Side-chain changes in a minibinder against a Pseudomonas DUF6957 protein

The surface covered by the binder on the Pseudomonas DUF6957 domain-containing protein was formed by two helical stretches, neighboring loops and a few strand residues. It combined nonpolar patches with charged and polar side chains.

Target sequence, possibly one domain of the full protein: MWLSETIKVGKVEAALVADLLSEHGLSLEGDGQPDDVIVETACANNQGQPFYVVRDWLLLDIMVPSDVEDDLKAMGLQPTVVFANTVVYDSKARGSRVGAIRSSFQRVLDDYTFESMHTRFVLAGPGMRKHVSLPALLALENA

Starting 63-residue minibinder: MIKIIKMTKSEKKKLRKIVKSLIENGSHFSPRQLFILELQWILLPSDDDDDDDEEEVEIYFLR

Folding the sequences together gives this model.
């Protein structure tokens, strides 16, 4: 399922698909509550800030040179992003929406909430965490 | 979209500052747009001596 979606996305670049498949992912559980409960809690906890509740998520730790990592840390960021195939709730739309979503770089990951500089992503249900090379990630953005 | 543009080191430093400002003040950008800006920022070198030579730079176009 998620692997099938990744292979479909990776059809654009064979090297990207091979890179994503070459490392074993770490399985993570995420917030195990029903979607309605997660959404209700997220609405209460994130008033006034944009947020998403997502399923089928993948945390990508991007392998970057140490000077790039230092620059990110100086901005309060880490070289990690989240990709999710399902958007259960988009706070701006006040409902679900079709399509996958990708975050910007991580500020904080705590209590099943991935926080980027301007947006929060509540991670519902099981997901994975993988390393990815920077060239592979850049190839994905060539389209 | 990616475009290849020749830039001097001075122009790259100016662009890097602009991109950083867009990221920091970019609450109106989508998560994908912010990701593209952050990618652009990390790809612009921060520490080089003055150099008059132009070189090709990949510019990631926001959508």
């Amino acid at each position: 399922m998620w692997l099938s979606e990744t292979i479909k996305v990776g059809k654009v670049e064979a090297a990207l698909v091979a890179d994503l498949l070459s490392e074993h992912g770490l399985s993570l559980e995420g917030d195990g509550q029903p979607d309605d409960v997660i959404v209700e809690t997220a609405c209460a906890n994130n008033q006034g800030q944009p947020f998403y509740v997502v399923r089928d998520w993948l945390l990508l730790d991007i392998m970057v040179p140490s000077d790039v990592e230092d620059d990110l840390k100086a901005m309060g960021l880490q070289p990690t992003v989240v990709f999710a195939n399902t958007v259960v709730y988009d706070s701006k739309a006040r409902g679900s929406r079709v399509g996958a979503i990708r975050s910007s770089f991580q500020r904080v990951l705590d209590d099943y909430t991935f926080e980027s500089m301007h947006t929060r992503f509540v991670l519902a249900g099981p997901g994975m965490r993988k390393h990815v090379s920077l060239p592979a990630l850049l190839a994905l953005e060539n389209a | 979209m990616i475009k290849i543009i020749k830039m001097t080191k001075s122009e790259k430093k100016k662009l890097r500052k602009i991109v950083k400002s867009l990221i920091e003040n970019g609450s109106h950008f989508s998560p994908r747009q912010l990701f593209i800006l952050e990618l652009q920022w990390i790809l612009l070198p921060s520490d080089d001596d003055d150099d008059d030579d132009e070189e090709e730079v990949e510019i990631y176009f926001l959508r």

The binder's first helix lay against target D71, M75, M117 and H118. Its second helix ran from target Y52 and F121, past R102, F105, L137 and E141, to V68 and L72. All structures and outcomes here were predicted computationally, and none was tested by experiment. Each mutant was made from and compared with the best design so far, called the baseline.

P45K ranked better and became the baseline. The proline, in the loop after the second helix, had made no consistent contact, whereas the lysine lay against target D67 and formed a salt bridge with D71. A flexible, positive side chain probably suited this acidic patch.

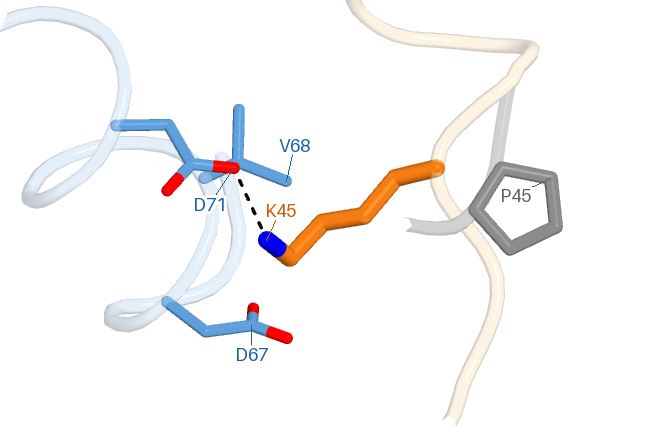
P45K beside target D67, V68 and D71, with the old side chain in gray, the new one in orange and target residues in blue. Dashes in these pictures mark polar contacts in a single prediction; the text goes by what most predictions agree on, which may be fewer bonds.

W41F left the ranking about the same and was not kept. On the second helix, the tryptophan had touched target D71, L72 and M75, while the phenylalanine reached only M75. Binder I42 gained contact with target L134, which may have offset the smaller ring.

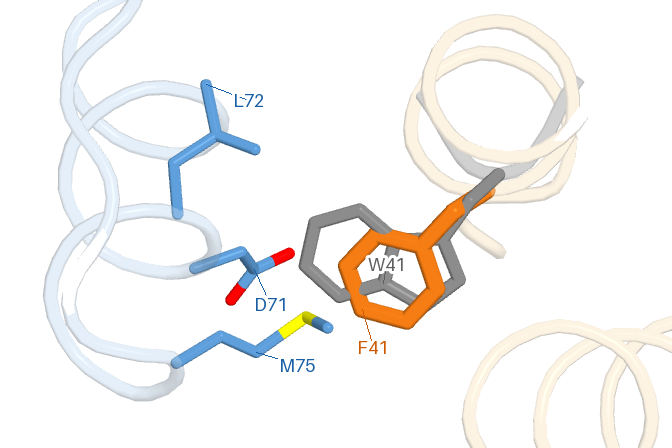
W41F with target D71, L72 and M75.

F35R was computed to be highly unfavorable. The phenylalanine had projected from the second helix toward target V81, S104, L137 and E141, and with arginine the binder could not be placed reliably. The likely cost was putting a charge into a partly nonpolar site, even with a glutamate nearby.

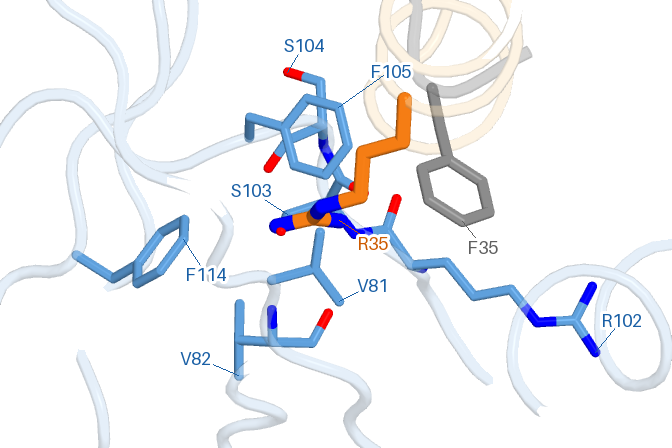
F35R, overlaid on the baseline pose, with target V81, R102, S104 and F105 among the residues drawn.

E24I/S27G made no appreciable difference to the ranking, and the baseline stood. At the end of the first helix, isoleucine made a backbone hydrogen bond to target H118, which the glutamate had only grazed. In the following loop, glycine gave up most of the serine's contact with that histidine, and binder F35 lost target E141. Gains and losses may have cancelled.

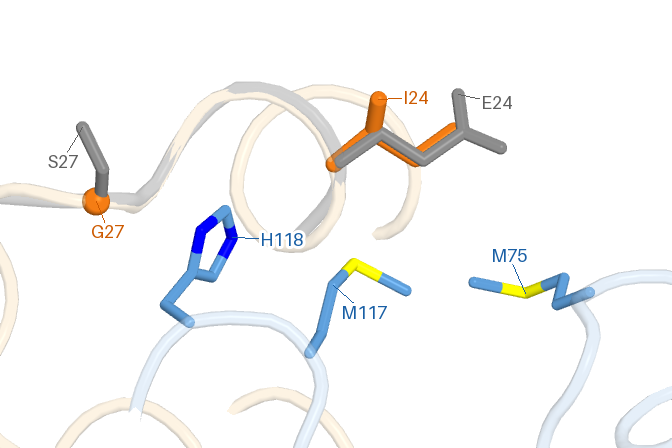
E24I/S27G near target M75, M117 and H118.

With I42F/E58L, the modelled interaction became much weaker, and no reliable pose emerged. Binder I42, on the second helix, had rested against target V68 and F105, while binder E58, on the second strand, had only brushed target E5. Crowding by the larger ring was a plausible cause, although the two changes were not separated.

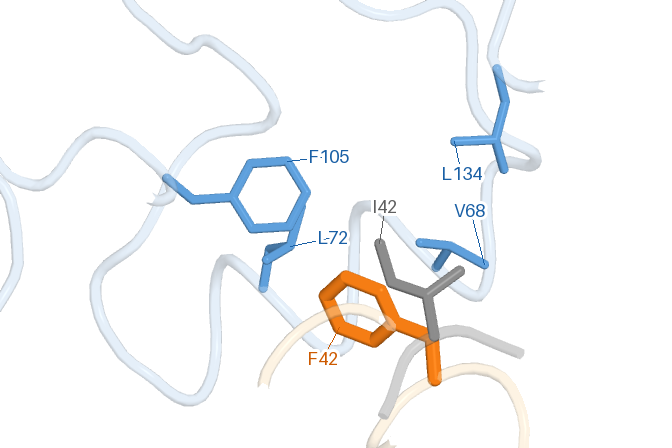
I42F among target V68, L72, F105 and L134.

F35L/E58M ranked worse, and the binder adopted a different pose. The leucine met target P65 instead of the phenylalanine's site around V81 and L137. The methionine, at a previously peripheral position, lay against target M75, L77 and M117. Either the missing ring or the new nonpolar side chain could have encouraged the rearrangement.

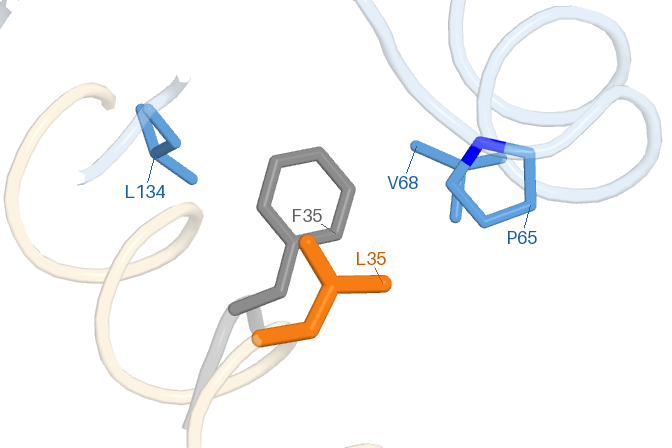
F35L, with the old binder overlaid on the new pose, beside target P65, V68 and L134.

R32D/I42V was computed to be favorable, and both changes were carried forward. Early in the second helix, the arginine had formed a salt bridge with target E141 but also sat close to the positive target R102. Aspartate paired with R102 instead, turning a likely repulsion into an attraction. The smaller valine kept target V68 and exchanged F105 for L72. The charge reversal offered the clearer explanation, but its contribution was not isolated.

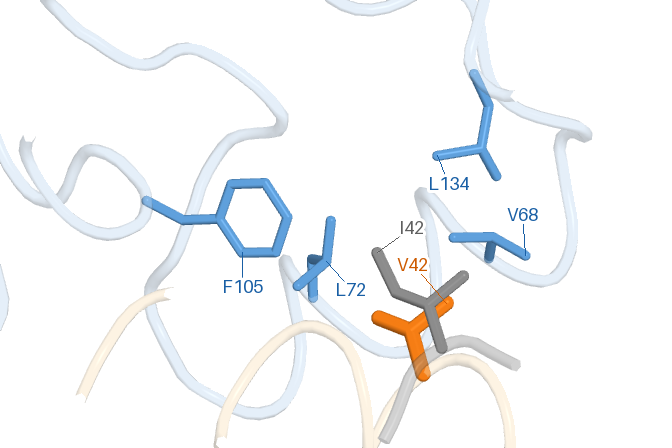
I42V with target V68, L72, F105 and L134.

E24I/W41F strengthened the modelled interaction and became the baseline. The isoleucine again made a backbone hydrogen bond to target H118, and this time the phenylalanine preserved the tryptophan's contacts with target D71, L72 and M75. Binder V42 also gained target F105, and binder K45 gained target V68. Both changes had appeared in neutral mutants, so their value seemed to depend on context, perhaps on each other, the smaller neighbor V42 or the retained S27.

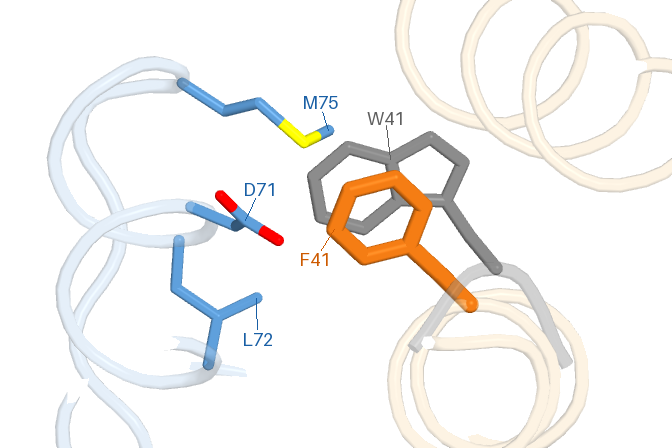
W41F beside target D71, L72 and M75.

I23V/G26L ranked far worse, with no dependable placement of the binder. On the first helix, I23 had contacted target M75 and M117 and made a backbone hydrogen bond to H118, which the binder's loop glycine only skimmed. Valine may have reduced the nonpolar contact, or leucine may have disturbed a turn that needed glycine's flexibility.

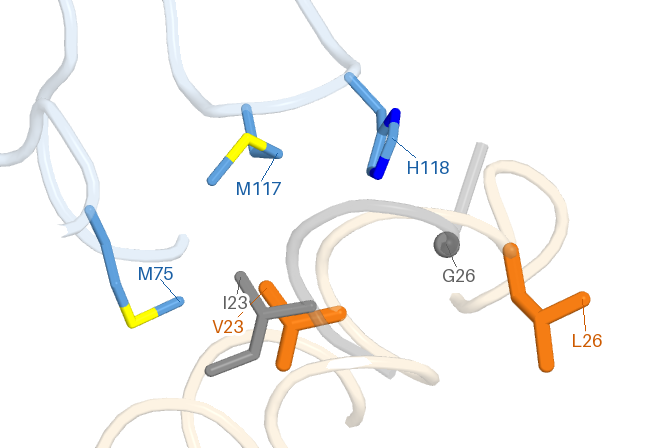
I23V/G26L with target M75, M117 and H118.

S27A/Y60H was computed to be unfavorable. Alanine maintained the loop's contact with target H118. On the second strand, however, the tyrosine had leaned on target E141, and histidine scarcely reached E141 or N142. That loss could explain the result, though removal of the serine hydroxyl may also have mattered.

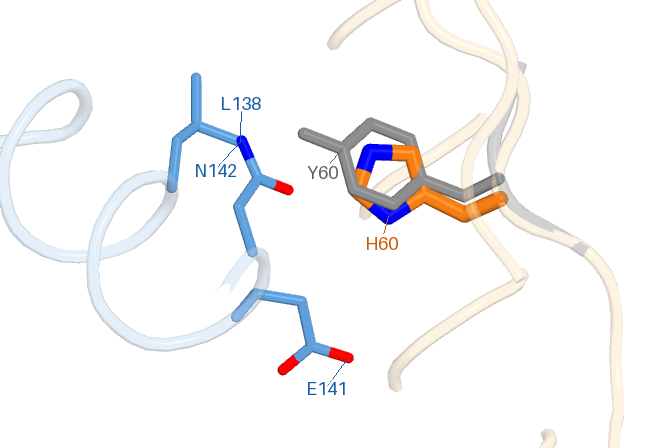
Y60H near target L138, E141 and N142.

The modelled interaction weakened with I24T. Threonine lost the backbone hydrogen bond to target H118 and made only glancing contact with M117 and H118. Since isoleucine's side chain cannot form hydrogen bonds, it had probably helped indirectly, by positioning the end of the first helix.

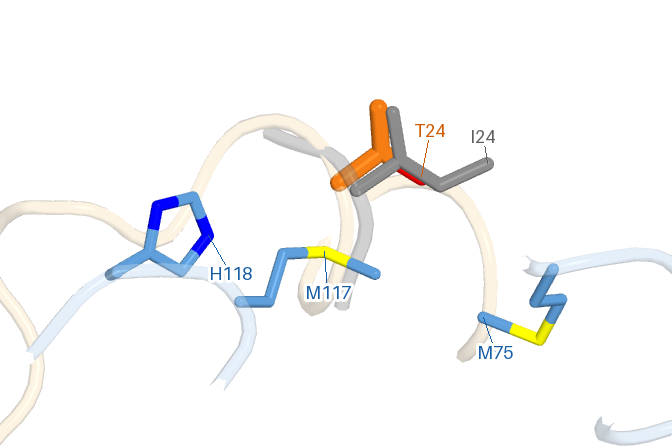
I24T beside target M75, M117 and H118.

V42F/L43E ranked far below the baseline. Late in the second helix, phenylalanine kept the valine's contacts with target V68 and F105 and added D71 and L72, while glutamate lost the leucine's contact with target L138. Elsewhere, binder P31 and L39 gained target S103 and F105, but binder K20, I23 and E38 lost target M75, M117 and S104, respectively. The bulky ring may have shifted the helices, and a charge was probably a poor partner for the target leucine.

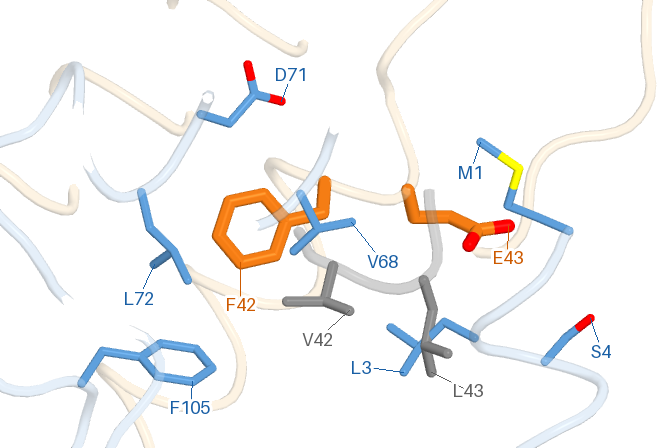
V42F/L43E with target M1, L3, S4, V68, D71, L72 and F105.

I2L was computed to be about neutral and was not adopted. On the first strand, isoleucine had rested against target N142, which leucine hardly reached. This contact appeared to contribute little.

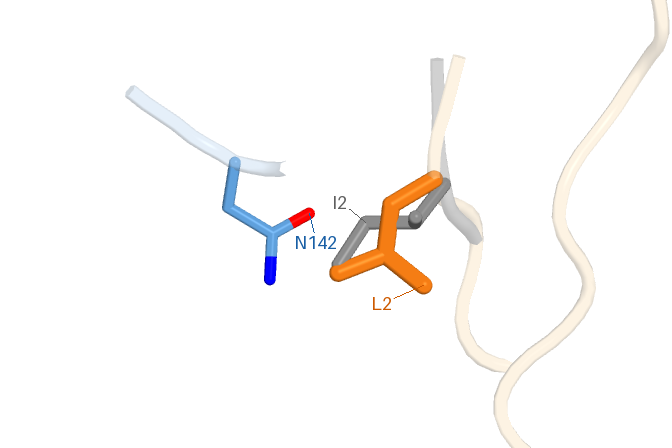
I2L next to target N142.

F35M/F41L made the modelled interaction much weaker. Binder F35 had contacted target V81, R102, F105 and L137, whereas methionine reached only R102 and S104. Leucine at 41 kept target M75 but lost D71 and L72. The salt bridge to target D71 passed from binder K45 to K20, and binder I36 lost target E141. Nonpolar character alone apparently could not replace the two rings, although their separate shares were unknown.

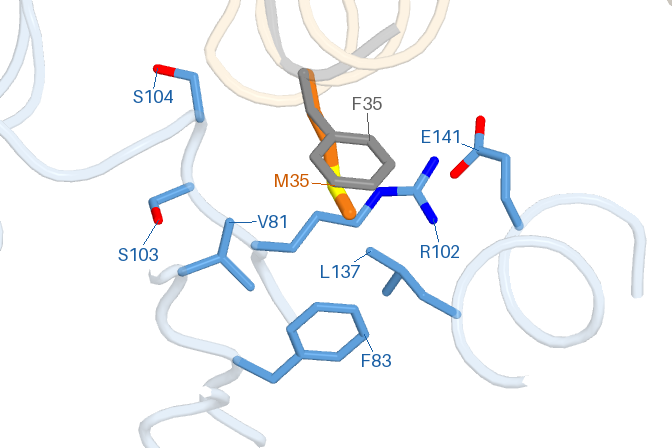
F35M among target V81, F83, R102, S103, S104, L137 and E141.

I2N/E38F was computed to be strongly unfavorable and gave no trustworthy pose. In the middle of the second helix, E38 had lain against target S104 and F105 and hydrogen-bonded to the F105 backbone, which a phenylalanine side chain cannot do. As loosening the contact between binder I2 and target N142 had cost little before, E38F was the likelier cause, though unproven.

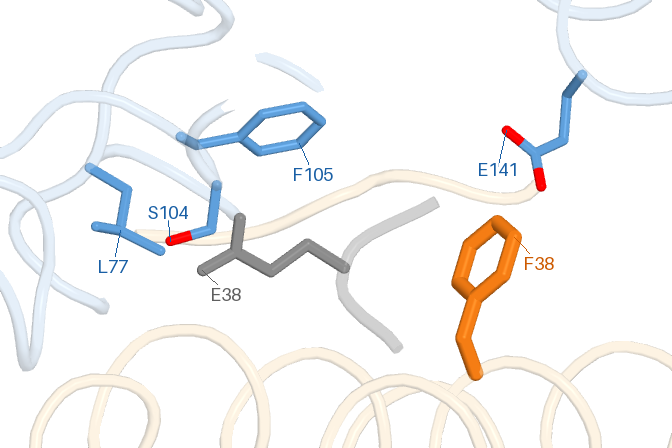
E38F, overlaid on the baseline pose, with target L77, S104, F105 and E141.

I24R/I36E ranked much worse. Arginine retained the backbone hydrogen bond to target H118. On the second helix, glutamate put a negative charge beside target E141, where the isoleucine had rested. Binder E38 traded target S104 for L77, and binder F41 and V42 lost target L72 and F105, respectively. Repulsion may have displaced the helix, although an effect of the arginine could not be excluded.

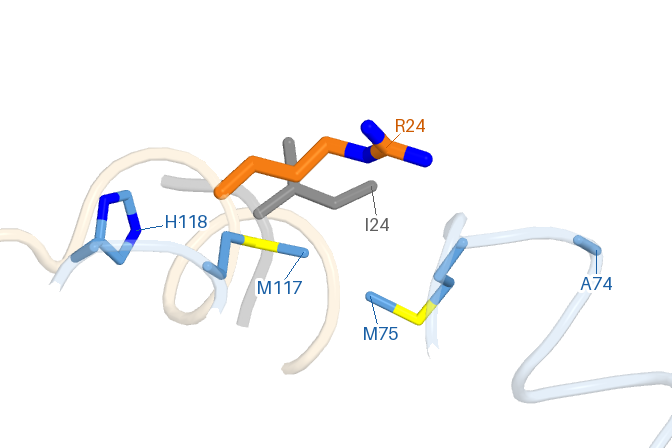
I24R near target A74, M75, M117 and H118.

With F41Y/K45P, the modelled interaction got weaker. The more polar tyrosine kept target D71 and M75 but lost L72, and proline gave up the lysine's contacts, including the salt bridge to target D71. Binder E38, V42 and L43 also lost target S104, F105 and L138, respectively. The decline agreed with the earlier benefit of P45K, leaving the tyrosine's own effect uncertain.

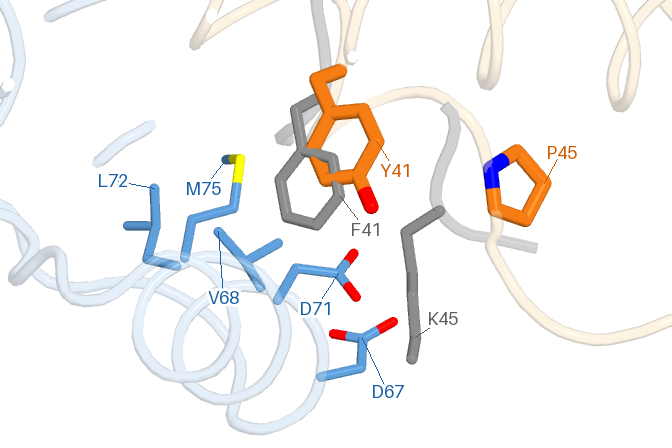
F41Y/K45P with target D67, V68, D71, L72 and M75.

L34Y/E38W was computed to be very unfavorable, and the binder's position became uncertain. On the second helix, L34 had touched target H118, and E38 had bonded to the backbone of target F105. The larger rings may have crowded the interface, and removing the glutamate's hydrogen bond probably added to the cost.

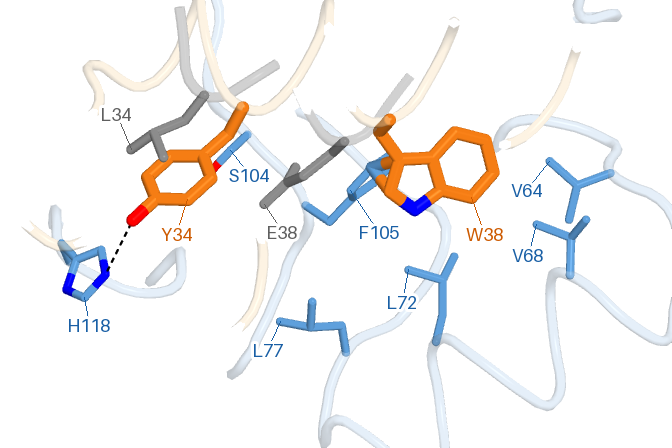
L34Y/E38W, overlaid on the baseline pose, with target residues including L77, S104, F105 and H118.

The best design overall carried E24I/R32D/W41F/I42V/P45K. It ranked far better than the start, and its interface was predicted with confidence.

Final sequence: MIKIIKMTKSEKKKLRKIVKSLIINGSHFSPDQLFILELQFVLLKSDDDDDDDEEEVEIYFLR

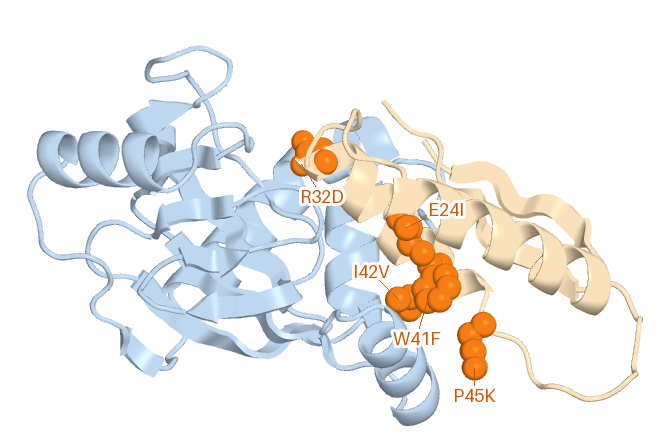
The final complex, with the target in pale blue, the binder in pale orange and the E24I/R32D/W41F/I42V/P45K side chains as orange spheres.

The predictions favored a closely fitted second helix. On the binder, this meant phenylalanine at 35 against target V81, F105 and L137, glutamate at 38 for the backbone of target F105, and an aromatic ring at 41 over target L72 and M75. A compact aliphatic residue at 42 suited target V68, and leucines at 39 and 43 covered target L138. On the first helix, isoleucines at 23 and 24 supported backbone hydrogen bonds to target H118. Complementary charges completed the interface, with lysine at 45 for target D71 and aspartate at 32 for target R102.

Single changes showed that the predictions disfavored arginine at binder position 35, threonine at 24 and proline at 45. With the lesser certainty of paired changes, they also argued against leucine or methionine at 35, aromatic rings at 38 or 42, glutamate at 36 or 43, and altering I23 and G26 around the end of the first helix.